# Nanobody mutations against a Ligilactobacillus cysteine desulfurase

A helical phenylalanine marked this site on a cysteine desulfurase from an unclassified Ligilactobacillus, with acidic side chains along the same helix and a proline-containing loop nearby.

Target sequence, possibly a single domain: MAYEKQAQLKGDSRRFGLATTIKKYTLRDTGFIPTKAGRFQLDRKLNPDEADNRSVRLKITVNQDLTGFKMAVVTANEMQAVNIFKQPDKYATELEQLNFTLQELIDRGALAEC

Starting nanobody: EVQLQASGGGLVQAGGSLRLSCAASGSIHHIFYMAWYRQSPGKERELVAKSFTSVTIYADSVKGRFTISNDAAKNTVDLQMNSLKPEDTAVYYCNAGVRRAGAPPGSTDSVWGQGTQVTVSS

Here is the predicted structure of the unmutated complex.
Amino acid sequence: MAYEKQAQLKGDSRRFGLATTIKKYTLRDTGFIPTKAGRFQLDRKLNPDEADNRSVRLKITVNQDLTGFKMAVVTANEMQAVNIFKQPDKYATELEQLNFTLQELIDRGALAEC
Amino acid sequence: EVQLQASGGGLVQAGGSLRLSCAASGSIHHIFYMAWYRQSPGKERELVAKSFTSVTIYADSVKGRFTISNDAAKNTVDLQMNSLKPEDTAVYYCNAGVRRAGAPPGSTDSVWGQGTQVTVSS
């Protein structure tokens, strides 16, 4: 996926953008880890009660210049995007954790809902 | 302070319908979900329907008969209950996951309303 100003998770009706006030310290303060290539990555398992090798994960990567980002919910091995919105009974815990995490990122000035 | 007010319960004959309504009020920053639970005498409280984001969840015993809907502008959630059975007799409770105004980021509270009785006669 290319870095874009806005992103939408597979199966989600919402669109998100980087907050206009975003700074590099905002990303560090909200749990993003800088990469050797100068990007910032957030990687959260969405089921705290499942083993790391089984839980789907939220991945967010912001480019070095804070001008674009990528966002996906992926399998534990990160090889495939997962549409957790299509099976809400199966992914109820993951949907709640996703929403809590996204709202925290919005409240702390990393993301904005479009 | 956040309060949930449930209404719409009552007595109805089997096969009938009722609409429950729940309104959230008070110092709310964000509502993450709203849900309906029910509890029959001698049983544990069980989830009936839950609404969050763009998805809804229903207990298997009510699928096709009950519909949850929300109005984010009014902070309300309704439960339309059709084709009611005596087994649906219970106290129905509204529940919401909220962040209170002024609460730290990442905080979430589960808030419960007063129960409303639904009685379905055969």
């Amino acid at each position: 996926m290319a870095y874009e100003k806005q992103a939408q998770l597979k199966g989600d009706s919402r669109r998100f953008g980087l907050a206009t006030t975003i700074k590099k310290y905002t990303l560090r303060d909200t749990g993003f880890i800088p990469t050797k290539a100068g990007r910032f990555q957030l990687d959260r398992k969405l089921n705290p009660d499942e083993a790391d090798n089984r839980s789907v994960r939220l991945k967010i990567t912001v480019n070095q210049d804070l001008t674009g980002f990528k966002m996906a919910v992926v399998t534990a091995n990160e090889m495939q995007a997962v549409n957790i919105f299509k099976q809400p009974d199966k992914y109820a815990t993951e949907l709640e954790q996703l929403n809590f995490t996204l709202q925290e990122l919005i409240d702390r000035g990393a993301l904005a809902e479009c | 302070e956040v309060q949930l007010q449930a209404s719409g319960g009552g007595l109805v004959q089997a096969g009938g319908s009722l609409r429950l309504s729940c309104a959230a009020s008070g110092s709310i920053h964000h509502i993450f979900y709203m849900a309906w639970y029910r509890q029959s005498p001698g049983k544990e409280r069980e989830l009936v329907a839950k609404s969050f984001t763009s998805v809804t969840i229903y207990a298997d015993s009510v699928k096709g008969r009950f519909t949850i809907s929300n109005d984010a502008a009014k902070n309300t959630v309704d439960l339309q209950m059709n084709s009611l059975k005596p087994e649906d007799t219970a106290v129905y409770y509204c529940n919401a996951g909220v962040r209170r105004a002024g609460a730290p980021p990442g905080s979430t509270d589960s808030v419960w309303g007063q129960g409303t009785q639904v009685t379905v006669s055969s």

All structures, and every gain, loss or lack of change, were computed rather than measured. Numbering runs sequentially along each chain, and residues belong to the nanobody unless assigned to the target. Each mutant was compared with the baseline, the best design up to that point.

## Y33K + S54N

Y33K + S54N scored far below the starting design. Tyr33 in CDR1 had only grazed target Phe100, and Ser54 in CDR2 target Ser13. The mutant had no reliable pose, and such faint contacts did not explain the loss.

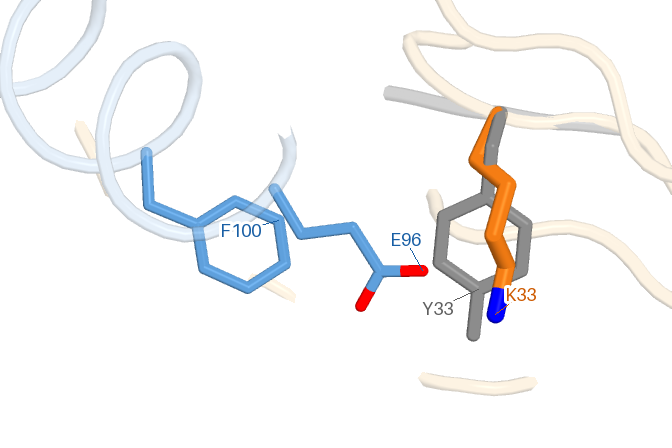
Y33K overlaid on the earlier pose, with the old side chain gray, the new one orange, and target Glu96 and Phe100 blue. Throughout, dashed lines are the polar contacts of just the one model drawn; the discussion ignores those that don't recur across predictions.

## F52M + T56N

F52M + T56N was predicted to improve binding and became the baseline. In CDR2, Phe52 had rested on target Leu95, whereas Met52 also reached target Glu96. Residue 56 still skimmed target Pro88. Ser54 and Val55 gained packing on target Phe85 and Leu95, respectively, although Thr53 lost its hydrogen bond to target Asn99. Flexible methionine may have let the loop settle, but neither mutation was tested alone.

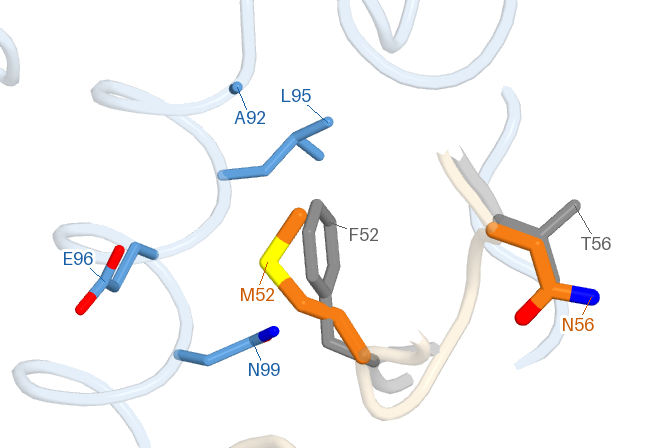
F52M + T56N near target Ala92, Leu95, Glu96 and Asn99.

## M52F + V55G + Y58L

With M52F + V55G + Y58L, the modelled interaction got much weaker, and no dependable pose emerged. Val55 had covered target Phe85, Pro88 and Leu95, a hydrophobic patch that glycine would probably leave bare. Reverting Met52 may have contributed, while Tyr58 had merely brushed target Asp89.

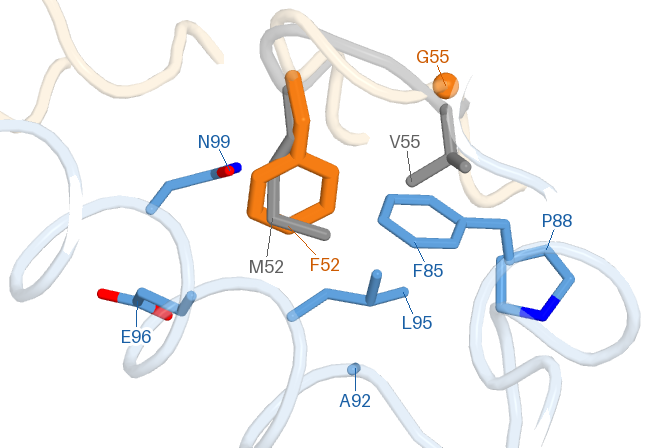
M52F + V55G overlaid on the earlier pose, near target Phe85, Pro88, Leu95 and Glu96.

## K50E + I57L + Y58F

K50E + I57L + Y58F was predicted to bind far worse. Lys50 in CDR2 had formed a salt bridge with target Glu96, and Ile57 had lain against target Pro88 and Ala92. Charge repulsion was a plausible cause, though the mutant could not be placed with confidence.

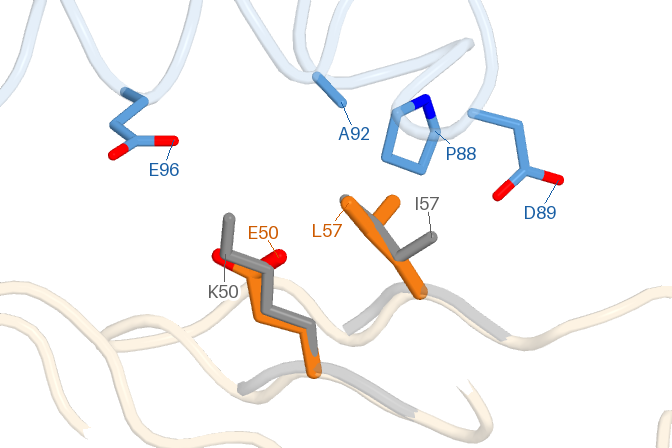
I57L + K50E overlaid on the earlier pose, near target Pro88, Ala92 and Glu96.

## F32G + Y58G

F32G + Y58G was predicted to impair binding severely, leaving the pose unresolved. Phe32 in CDR1 had spanned target Asn99, Phe100 and Gln103. Glycine offered nothing to replace that ring, and a glycine at the peripheral position 58 might also have loosened CDR2.

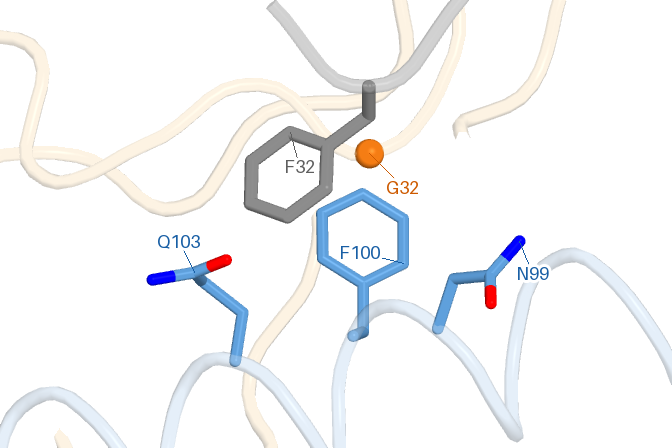
F32G near target Asn99, Phe100 and Gln103.

## S54K + V55I

S54K + V55I scored below the baseline. Ser54 had nestled against target Phe85, but Lys54 only grazed target Ser13. Ile55 kept all of valine's partners, which suggested that the long, charged lysine was the poorer fit.

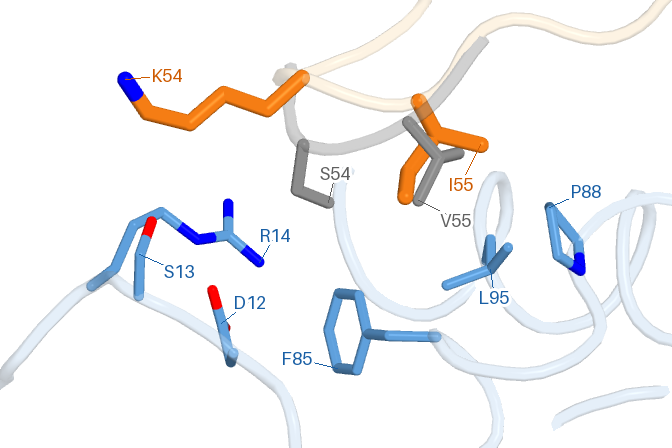
V55I + S54K near target Ser13, Arg14, Phe85, Pro88 and Leu95.

## Y33Q + K50L + G106L

Y33Q + K50L + G106L was predicted to diminish binding sharply. Target Glu96 stood to lose both the Tyr33 ring now lying against it and the Lys50 countercharge. Leucine also added bulk in CDR3, where Gly106 had skimmed target Glu104. With no credible pose, these effects were inseparable.

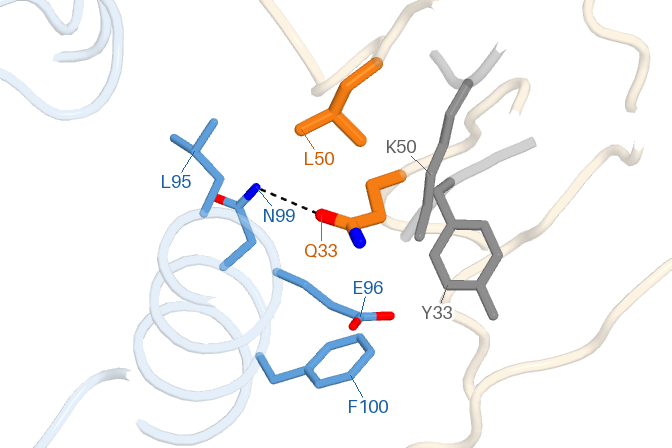
Y33Q + K50L near target Leu95, Glu96, Asn99 and Phe100.

## R99N + G106I + T108V

The modelled interaction became far weaker with R99N + G106I + T108V, and the pose was uncertain. In CDR3, Arg99 had formed a salt bridge with target Asp107 that neutral asparagine could not sustain. Isoleucine may have crowded target Glu104, while valine removed the hydroxyl from Thr108, which had rested on target Phe100.

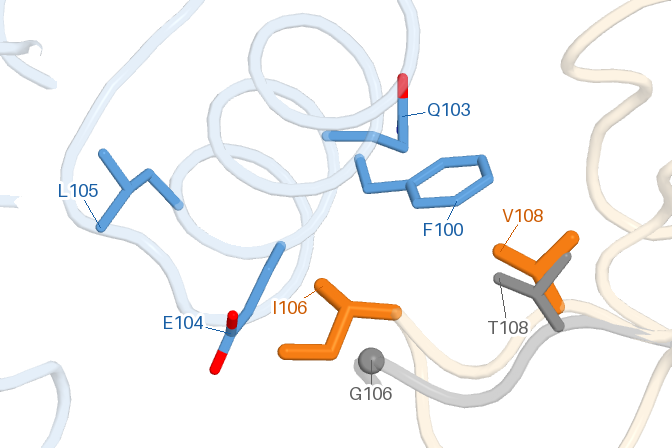
G106I + T108V overlaid on the earlier pose, near target Phe100, Gln103 and Glu104.

## F32V + S54H

F32V + S54H scored well below the baseline and gave no trustworthy pose. Valine was probably too short to replace Phe32 across target Asn99, Phe100 and Gln103, and histidine may have been too large for serine's place beside target Phe85.

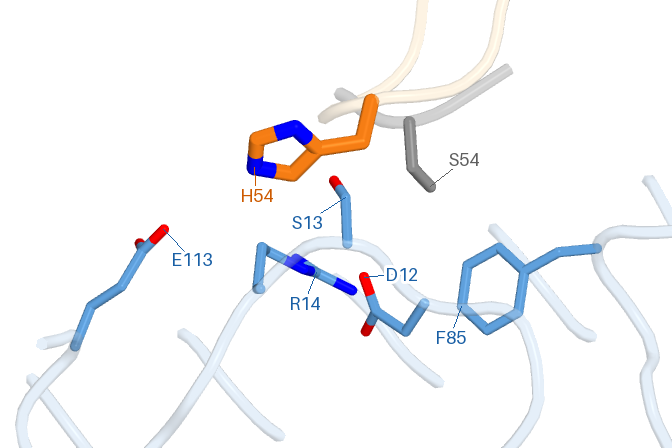
S54H near target Ser13, Arg14 and Phe85.

## N56S + R99E

N56S + R99E was predicted to bind much worse, without a settled pose. Asn56 had made only glancing contact with target Pro88, so the likelier cause was an acid replacing Arg99 opposite target Asp107.

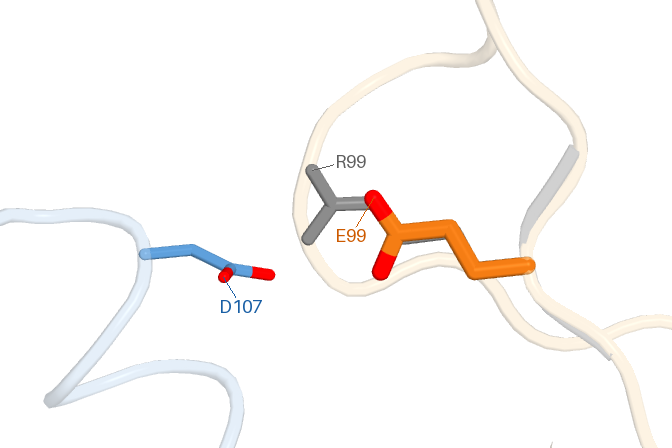
R99E overlaid on the earlier pose, near target Asp107.

## H29N + Y33F

H29N + Y33F was predicted to impair binding. His29 in CDR1 had packed against and hydrogen-bonded to target Asp107, which the shorter asparagine hardly reached. Phe33 preserved tyrosine's contact with target Glu96, and Ser54 gained a hydrogen bond to target Arg14. The contacts thus pointed toward position 29.

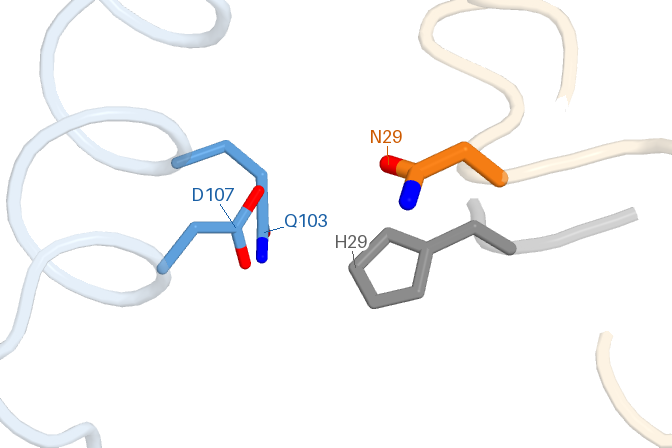
H29N near target Gln103 and Asp107.

## H30Y + M52F

H30Y + M52F scored far below the baseline. Tyr30 in CDR1 stayed on target Gln103, as histidine had, but Phe32 lost that contact. Phe52 retained target Glu96 while trading target Leu95 for Ala92. Ser54 moved from target Phe85 to Arg14, and Ile57 from target Ala92 to Asp89. The larger rings apparently shifted both loops.

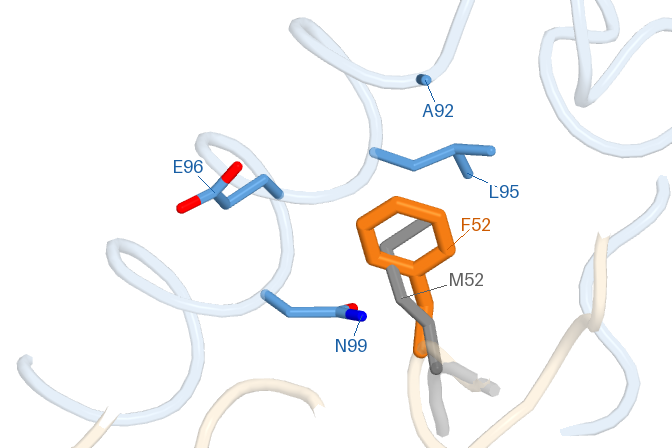
M52F near target Ala92, Leu95, Glu96 and Asn99.

## H29F + K50R

H29F + K50R was predicted to diminish binding greatly, and no reliable pose was found. Phenylalanine could not reproduce the His29 hydrogen bond to target Asp107. Arginine kept the charge of Lys50, though its broader tip may have fitted poorly at target Glu96.

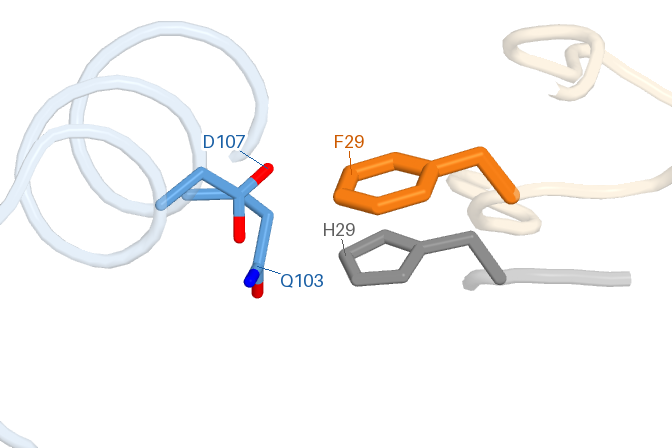
H29F near target Gln103 and Asp107.

## V55G + T108E

V55G + T108E made the modelled interaction much weaker, with no convincing placement. Glycine again removed the side chain covering target Phe85, Pro88 and Leu95. Replacing Thr108, which had lain on target Phe100, with an acid probably suited that nonpolar ring poorly too.

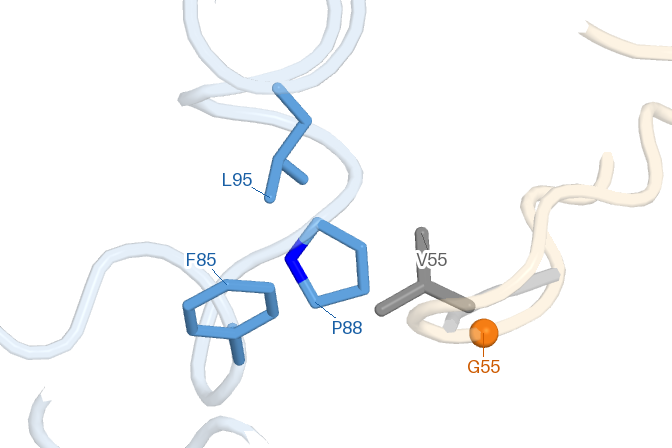
V55G overlaid on the earlier pose, near target Phe85, Pro88 and Leu95.

## N56D + R99E

N56D + R99E scored far below the baseline and lacked a dependable pose. Asn56 had been marginal at target Pro88. As before, glutamate at 99 presumably turned attraction to target Asp107 into repulsion.

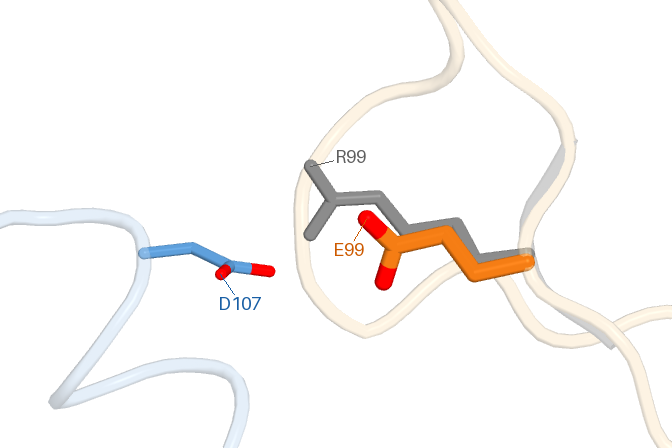
R99E overlaid on the earlier pose, beside target Asp107.

## M52Q + V55I

M52Q + V55I was predicted to bind far worse, and its pose was undetermined. Ile55 had earlier preserved valine's contacts, so suspicion fell on glutamine, a polar amide where Met52 had lain against target Leu95 and Glu96.

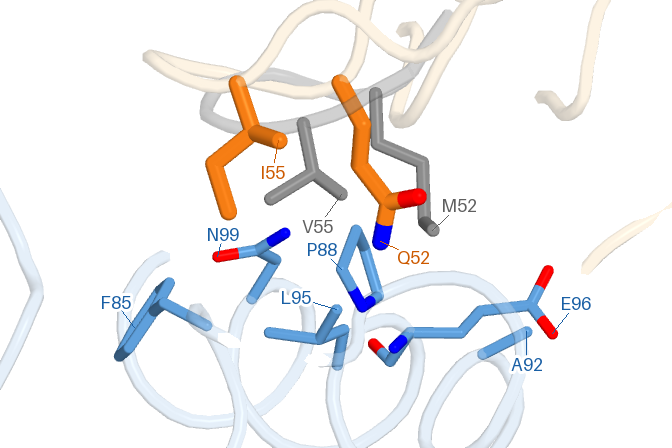
M52Q + V55I near target Phe85, Pro88, Leu95 and Glu96.

## R99K + S110E

R99K + S110E was predicted to boost binding and was carried forward. Lys99 kept arginine's salt bridge to target Asp107, consistent with a need for positive charge there. Neither serine nor glutamate at 110 in CDR3 held a steady contact, and Val55 lost target Leu95. The contacts did not account for the gain.

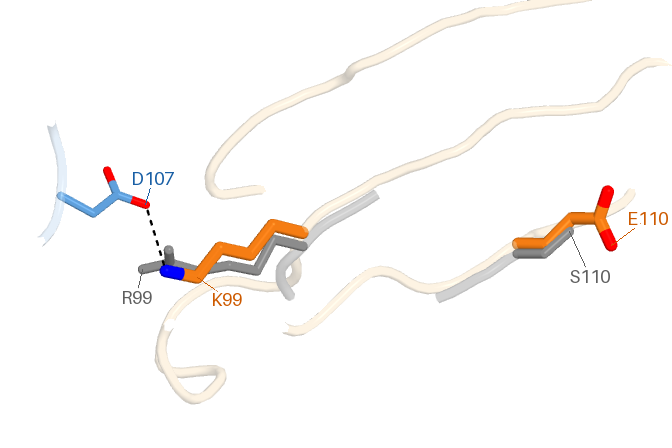
R99K + S110E with target Asp107.

## Y33F + Y58L + G97K

Y33F + Y58L + G97K scored above the baseline and replaced it. Residue 33 stayed on target Glu96, residue 58 still just brushed target Asp89, and residue 97 in CDR3 had no lasting contact before or after. However, Lys99 gained a salt bridge to target Glu104, which also formed a hydrogen bond with the Gly106 backbone. CDR3 may have been repositioned, but no single mutation could be credited.

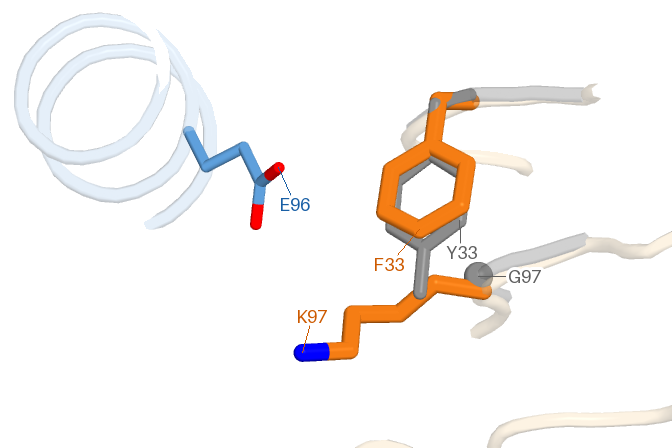
Y33F + G97K with target Glu96.

## The resulting design

The best design combined Y33F + F52M + T56N + Y58L + G97K + R99K + S110E. It scored far above the start, with a moderately confident predicted interface.

Final sequence: EVQLQASGGGLVQAGGSLRLSCAASGSIHHIFFMAWYRQSPGKERELVAKSMTSVNILADSVKGRFTISNDAAKNTVDLQMNSLKPEDTAVYYCNAKVKRAGAPPGSTDEVWGQGTQVTVSS

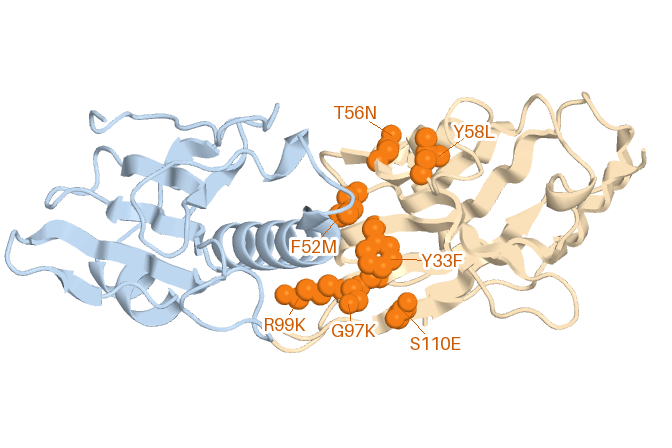
The final complex, with the target pale blue, the nanobody pale orange and side chains that differ from the start as orange spheres.

## What the predictions favored

Because mutations came in groups, these preferences were inferences. The predictions favored complementary partners for the acids on the target's helix: Lys50 at target Glu96, Lys99 at target Glu104 and Asp107, and hydrogen-bonding His29 at target Asp107. Framework Lys63 paired with target Asp89, although nearby Asp60 left a like-charge pairing unrelieved.

They also favored close packing. Phe32 and Thr108 covered target Phe100, His30 hydrogen-bonded to target Gln103, and an aromatic ring at 33 lay on target Glu96. Flexible, nonpolar Met52 suited target Leu95, while branched Val55 and Ile57 covered the target's Phe85 and Pro88 patch. Small residues were preferred at 54 and 106.

The changes to avoid were those seen in lower-scoring mutants: losing the positive charge at 50 or 99, replacing His29, shrinking Phe32 or Val55, making 52 polar or aromatic, and adding bulk at 54 or 106.